A tryptophan on a β-strand, flanked by the largely nonpolar faces of nearby helices, was the most distinctive residue of the site addressed on the target, a bacterial muconolactone isomerase domain-containing protein. The binder was a 66-residue minibinder with two helices joined by a loop. All structures and binding outcomes were computational predictions, and none was measured.

Target sequence: MRTTPTTKILAIGTINPGVEQSQVFAVLPDEVRETVDLYLDGKIEQWYSLQGKRGVAFIMNVTDPAVAHEMLEKLPLGKTHMMSFELIPLGPLNPLRFLQGMQPKP

Starting binder sequence: LTPEEVREAERRAADGEREQQAVLRQLPPFRAGSSDPATEALLDRLLGVYMTIFAAMTALVEHAEQ

Folding the sequences together gives this model.
Amino acid sequence: MRTTPTTKILAIGTINPGVEQSQVFAVLPDEVRETVDLYLDGKIEQWYSLQGKRGVAFIMNVTDPAVAHEMLEKLPLGKTHMMSFELIPLGPLNPLRFLQGMQPKP
Amino acid sequence: LTPEEVREAERRAADGEREQQAVLRQLPPFRAGSSDPATEALLDRLLGVYMTIFAAMTALVEHAEQ
Repeated sequence: MRTTPTTKILAIGTINPGVEQSQVFAVLPDEVRETVDLYLDGKIEQWYSLQGKRGVAFIMNVTDPAVAHEMLEKLPLGKTHMMSFELIPLGPLNPLRFLQGMQPKP
Repeated sequence: LTPEEVREAERRAADGEREQQAVLRQLPPFRAGSSDPATEALLDRLLGVYMTIFAAMTALVEHAEQ
């Protein structure tokens, strides 16, 4: 009631320190394909590079963080523990709960 | 990396991000059970984008950690 429902998840994936470029490139063909599969299946809406870090931000059409996490951990970078994920639930702006023009009822 | 190489890596990363968005806009809006040739070509372009951005970010991160 004080918050709006979760309707999307922001997932921030960061390549773990010490992971070499050659390790990442070895799995990138599979990573791209599997990420696009999630996109075409409607689970990932968009994704962006993190600036100043080795990583990615996914906007996911999933409401359960556990489900989103499982999907991401099945991707090659997650499976090989080269990437760690932080999941942030998102929803409609909470201030929109304040309705205009409510009239008191006696 | 030299200052010039840092700026080039930053440019490549920004250009890669733009190209990724362009590729995503071209993907079909429906799931294909098996890939068609147009989708496979877009996946190849995305692979190139991922490699470019990752290499650029790796260089930038390693430079900053020096």

Each step made substitutions in the running best, initially the starting binder. The first combined Gln20→Ala, Val49→Ala and Tyr50→Gln, and ranked lower. Binder Tyr50 had lain against target Leu28, Val32 and Trp47 and hydrogen-bonded to that tryptophan, whose backbone was bonded by binder Gln20. Binder Val49 had no steady partner. The variant could not be placed reliably, perhaps because two contacts with the tryptophan were disturbed together.

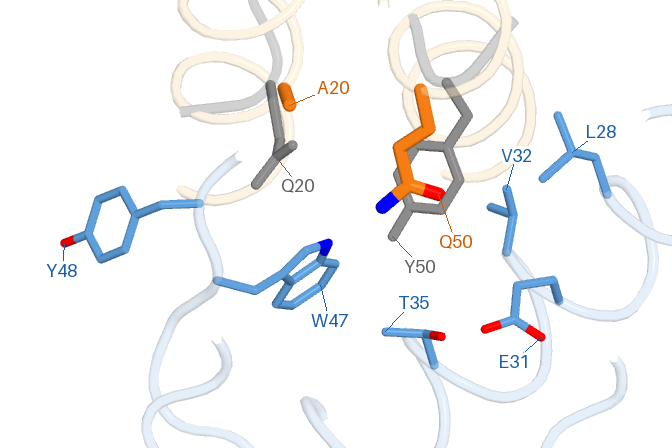
Tyr50→Gln and Gln20→Ala are overlaid on the earlier pose near target Leu28, Val32 and Trp47, with old side chains gray, new ones orange and target residues blue. The close-ups each come from a single predicted structure, whose polar contacts are dashed; a bond that most other predictions lack is treated as absent in the text.

With Arg31→Ser, Glu40→Ala and Phe54→Arg, computed binding went down. Binder Arg31 and Glu40 had formed salt bridges with target Asp41 and Arg33, while binder Phe54 had nestled among target Ile15, Gln21, Val24, Phe25 and Arg54. No dependable pose emerged, and either the removed charges or the cation introduced beside a target arginine could have been responsible.

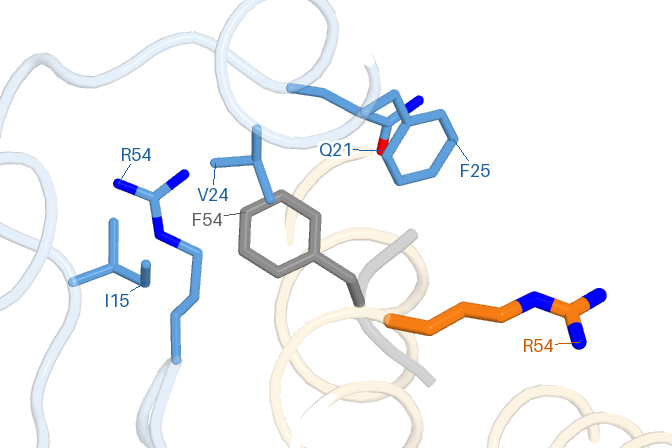
Phe54→Arg is overlaid on the earlier pose among target Ile15, Val24, Phe25 and Arg54.

Leu27→Trp with Pro28→Val underperformed in silico. At the end of the first helix, binder Leu27 had rested on target Tyr39, and binder Pro28 had grazed target Leu40. The bulky indole may have been hard to accommodate, but the variant's placement was too uncertain to tell.

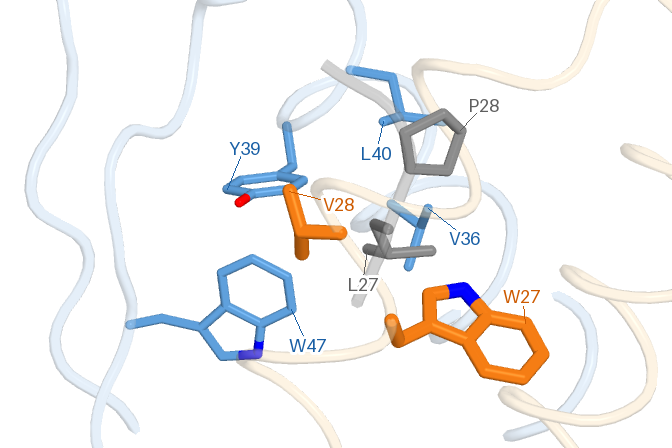
Leu27→Trp and Pro28→Val are overlaid on the earlier pose beside target Tyr39 and Leu40.

The pairing of Glu17→Tyr and Thr58→Asp was predicted to be damaging. Binder Glu17 had hydrogen-bonded to the backbone of target Ser49, and binder Thr58 had leaned on target Arg54. Losing the glutamate's bond or placing aspartate, a poor helix former, in the second helix might explain why the complex was no longer modelled with confidence.

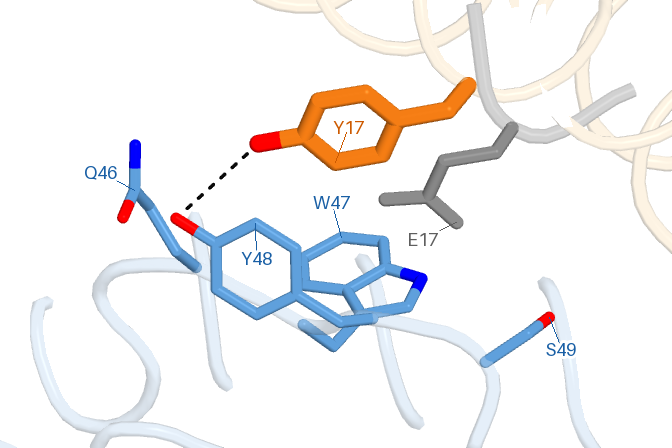
Glu17→Tyr is shown beside target Trp47, Tyr48 and Ser49.

A step comprising Ala9→Leu, Gln20→Met and Tyr50→Gln was inferior by the score. Binder Ala9 had made no lasting contact, whereas the other two residues had both engaged target Trp47. As in the first step, altering both left no trustworthy pose, and their contributions could not be separated.

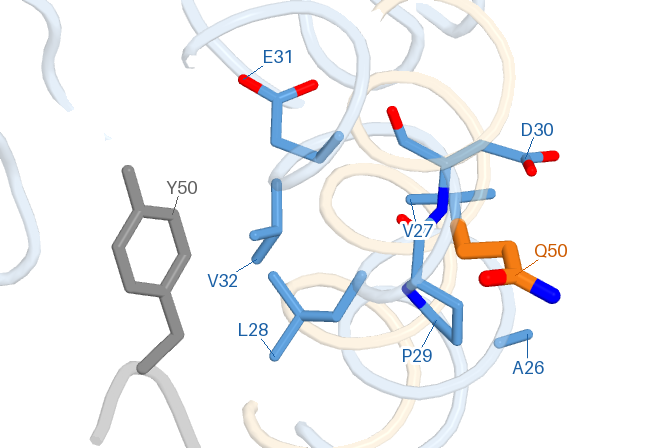
Tyr50→Gln is overlaid on the earlier pose near target Leu28, Glu31 and Val32.

Phe54→Leu, made alone, ranked lower. Leucine kept the position hydrophobic, yet the binder no longer docked convincingly. The patch around target Ile15, Val24 and Phe25 therefore seemed to need the size or flat aromatic face of phenylalanine.

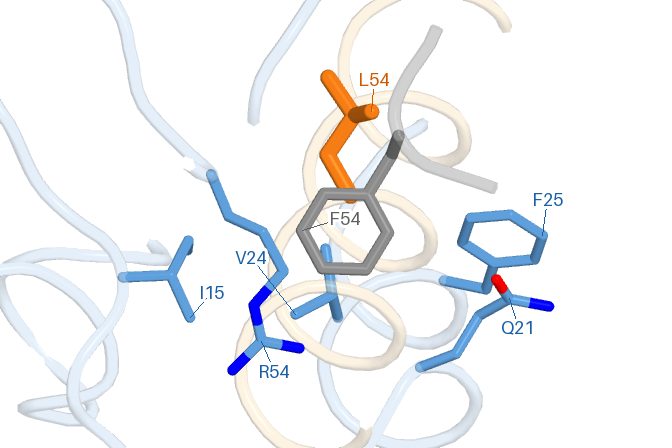
Phe54→Leu is overlaid on the earlier pose among target Ile15, Val24 and Phe25.

Arg25→Pro with Pro28→Lys ranked higher and became the running best. Binder Lys28 lay against target Tyr39, which binder Pro25 brushed and binder Leu27 ceased to contact. In the loop, the backbone of binder Gly33 gained a hydrogen bond to target Asp37. Moving the proline may have reshaped the end of the helix, and lysine's long aliphatic stem suits an aromatic ring, but neither substitution was tested alone.

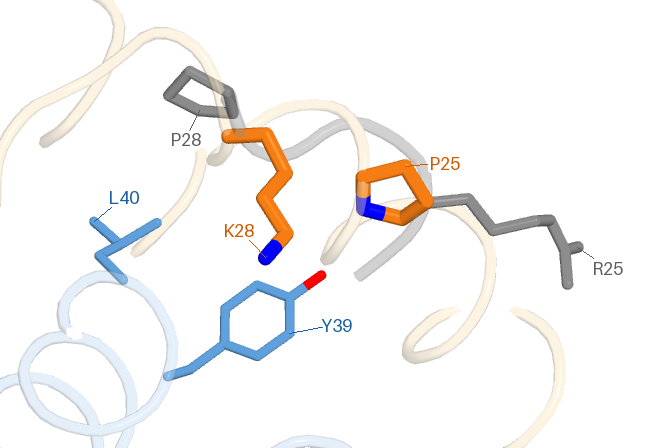
Pro28→Lys and Arg25→Pro are shown with target Tyr39 and Leu40.

On substituting Tyr50→Trp, computed binding went up sharply, and the tryptophan was carried forward. It retained the tyrosine's packing against target Leu28, Val32 and Trp47 and also reached target Glu31 and Thr35. The tyrosine's hydrogen bond disappeared, while binder Gln20 switched its own from the backbone of target Trp47 to the side chain. The larger ring probably filled the space between the target's helix and strand more completely.

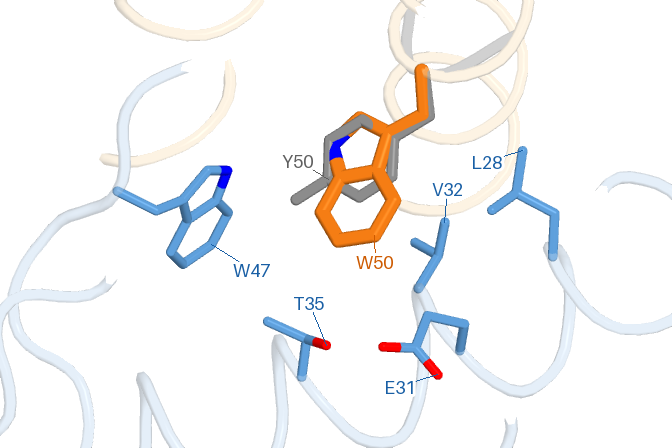
Tyr50→Trp is shown among target Leu28, Glu31, Val32, Thr35 and Trp47.

Together, Leu47→Val, Trp50→Tyr and Val61→Tyr ranked far lower. Binder Val47 fell short of target Leu28, the restored tyrosine gave up target Glu31 and Thr35, and binder position 61 exchanged target Lys53 for Arg54. Reversing the preceding step probably accounted for much of the loss, although the other substitutions may have contributed.

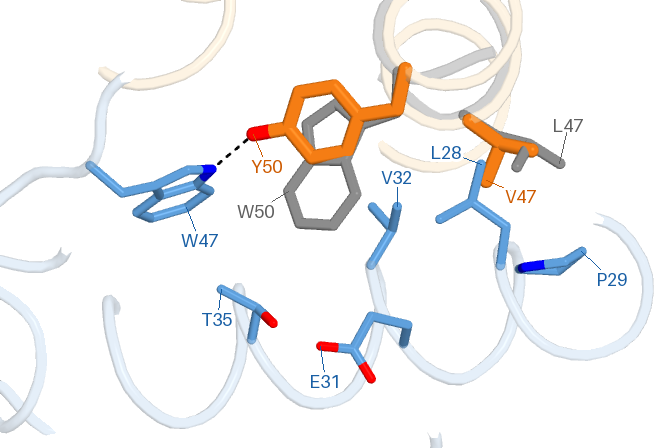
Trp50→Tyr and Leu47→Val are shown with target Leu28, Pro29, Val32 and Trp47.

The variant carrying Glu17→His and Leu47→Ile underperformed the running best in silico. The histidine lay against target Tyr48 where glutamate had hydrogen-bonded to target Ser49. The isoleucine, like valine before it, lost target Leu28, and binder Trp50 lost target Glu31, although binder Met51 picked up target Leu28 and Pro29. A β-branched residue may fit this helical position poorly, but the missing hydrogen bond was an equally possible cause.

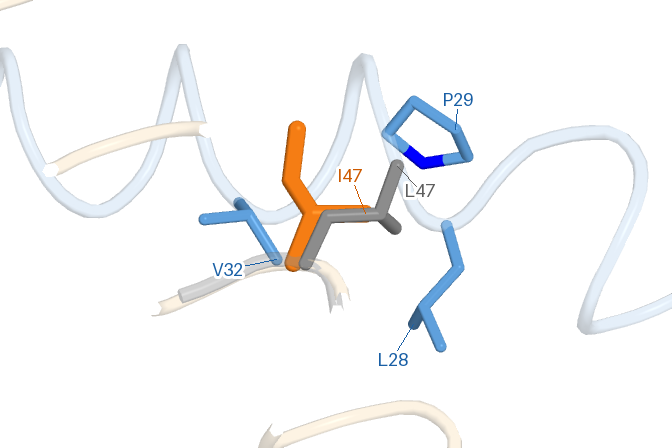
Leu47→Ile is shown against target Leu28, Pro29 and Val32.

Arg12→Met was predicted to be tolerated, ranking about level, and was not kept. Neither side chain at this first-helix position engaged the target steadily. New contacts elsewhere, from binder Glu17 to target Tyr48 and from binder Gln21 to the backbone of target Trp47, brought no evident benefit.

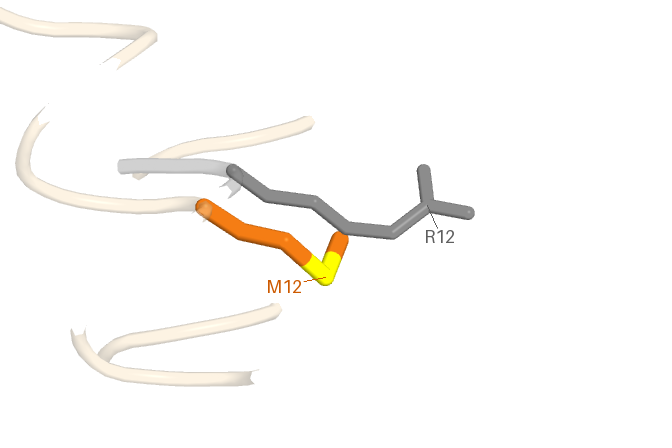
Arg12→Met is shown with no target residue near enough to draw.

Ala55→Arg left computed binding essentially unchanged, so the running best stood. The alanine had only skimmed target Gln21, whereas arginine reached across to target Phe25. Other contacts also appeared, including binder Met57 against target Gly52, and the contacts alone did not explain the lack of gain.

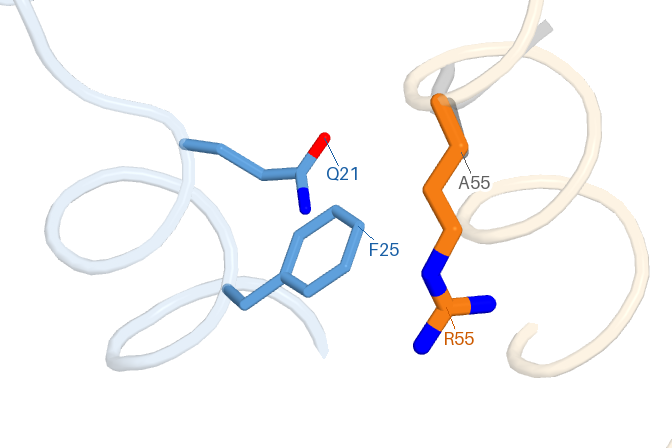
Ala55→Arg is shown beside target Gln21 and Phe25.

Trp50→Asn was far inferior by the score. No reliable arrangement of the complex was found, presumably because a small polar amide could not replace the indole's broad contact with target Leu28, Val32, Trp47 and their neighbours.

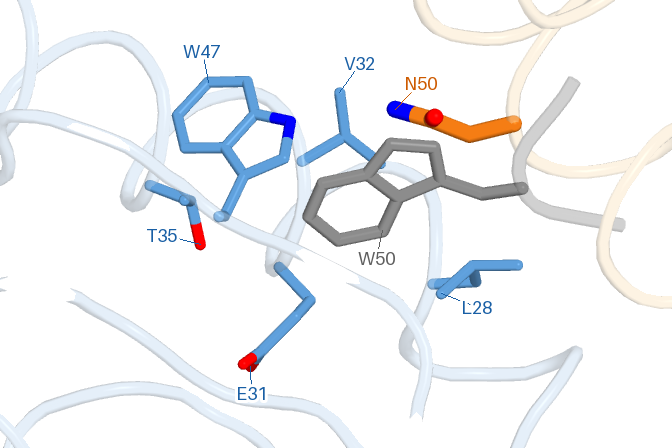
Trp50→Asn is shown among target Leu28, Val32, Thr35 and Trp47.

With Trp50→Gln, computed binding went down steeply. Glutamine still touched target Leu28 and Val32 but not Glu31, Thr35 or Trp47. Binder Gln20 returned to the backbone of target Trp47, and binder Lys28 left target Tyr39, suggesting that the large ring also supported contacts beyond its own.

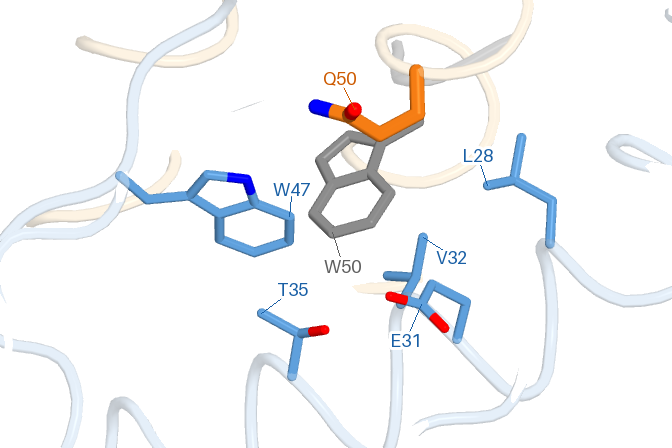
Trp50→Gln is shown among target Leu28, Glu31, Val32, Thr35 and Trp47.

The combination of Pro3→Glu, Ala13→Leu and Met51→Lys was predicted to be advantageous, and all three entered the running best. Binder positions 3 and 13 had no steady target contact before or after, and the lysine lay on target Phe25 as methionine had. Binder Met57 gained contacts with target Gly52 and Lys53 in a loop. A small shift of the second helix may have helped, but no single substitution could be credited.

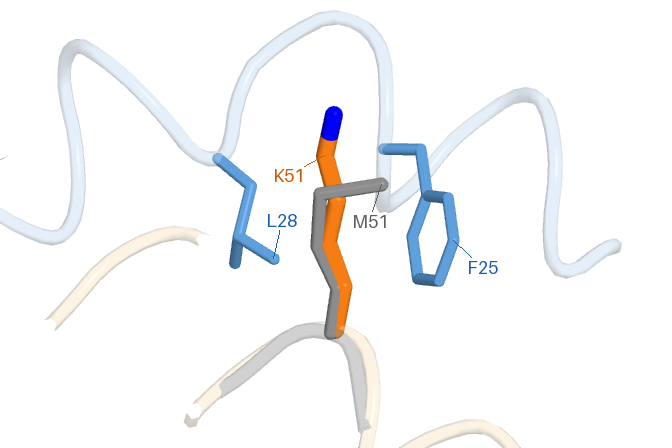
Met51→Lys is shown beside target Phe25 and Leu28.

Phe30→Ile ranked far lower and was discarded. Both side chains, in the binder's loop, made only glancing contact with target Leu40. Binder Ala32 lost its contact with target Asp37, while binder Leu27 regained target Tyr39. These modest changes hardly explained so large a drop, though the phenylalanine may have helped hold the loop in shape.

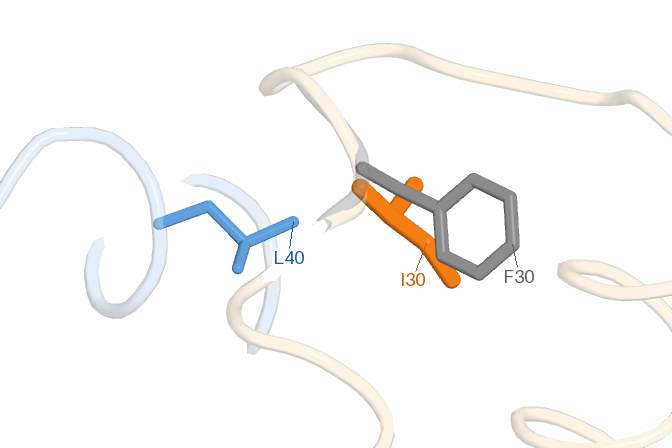
Phe30→Ile is shown next to target Leu40.

The best design overall thus carried Pro3→Glu, Ala13→Leu, Arg25→Pro, Pro28→Lys, Tyr50→Trp and Met51→Lys. It far outperformed the starting binder in silico, and its interface was predicted with confidence.

Final binder sequence: LTEEEVREAERRLADGEREQQAVLPQLKPFRAGSSDPATEALLDRLLGVWKTIFAAMTALVEHAEQ

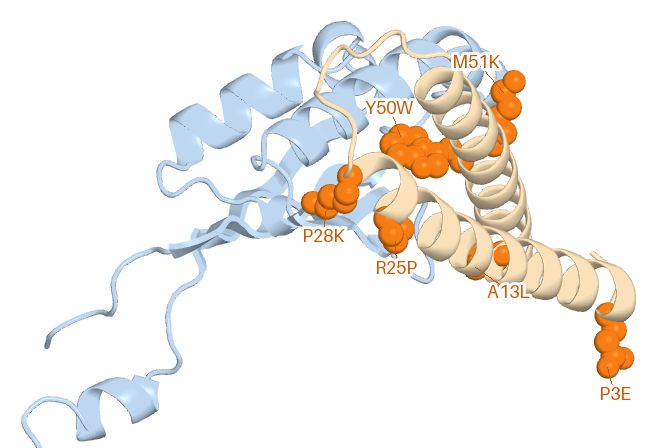
The final complex is shown with the target pale blue, the binder pale orange and side chains that differ from the start as orange spheres.

The predictions favored, above all, tryptophan at binder position 50, spanning target Leu28, Glu31, Val32, Thr35 and Trp47, together with phenylalanine at binder position 54 against target Ile15, Val24 and Phe25. In the best design, binder leucines 43, 46 and 47 extended this nonpolar face along the target helix, and binder Leu24 and Lys28 covered target Tyr39. Polar contacts bordered the core, joining binder Glu17, Gln20, Glu40 and the Gly33 backbone to target Ser49, Trp47, Arg33 and Asp37, respectively, although none was tested in isolation.

The predictions disfavored smaller or polar residues at binder position 50, leucine at 54 and isoleucine at 30, despite that loop residue's slight contact with the target. Arginine at binder position 54 and β-branched residues at 47 also appeared unfavorable, but only on the evidence of combined substitutions.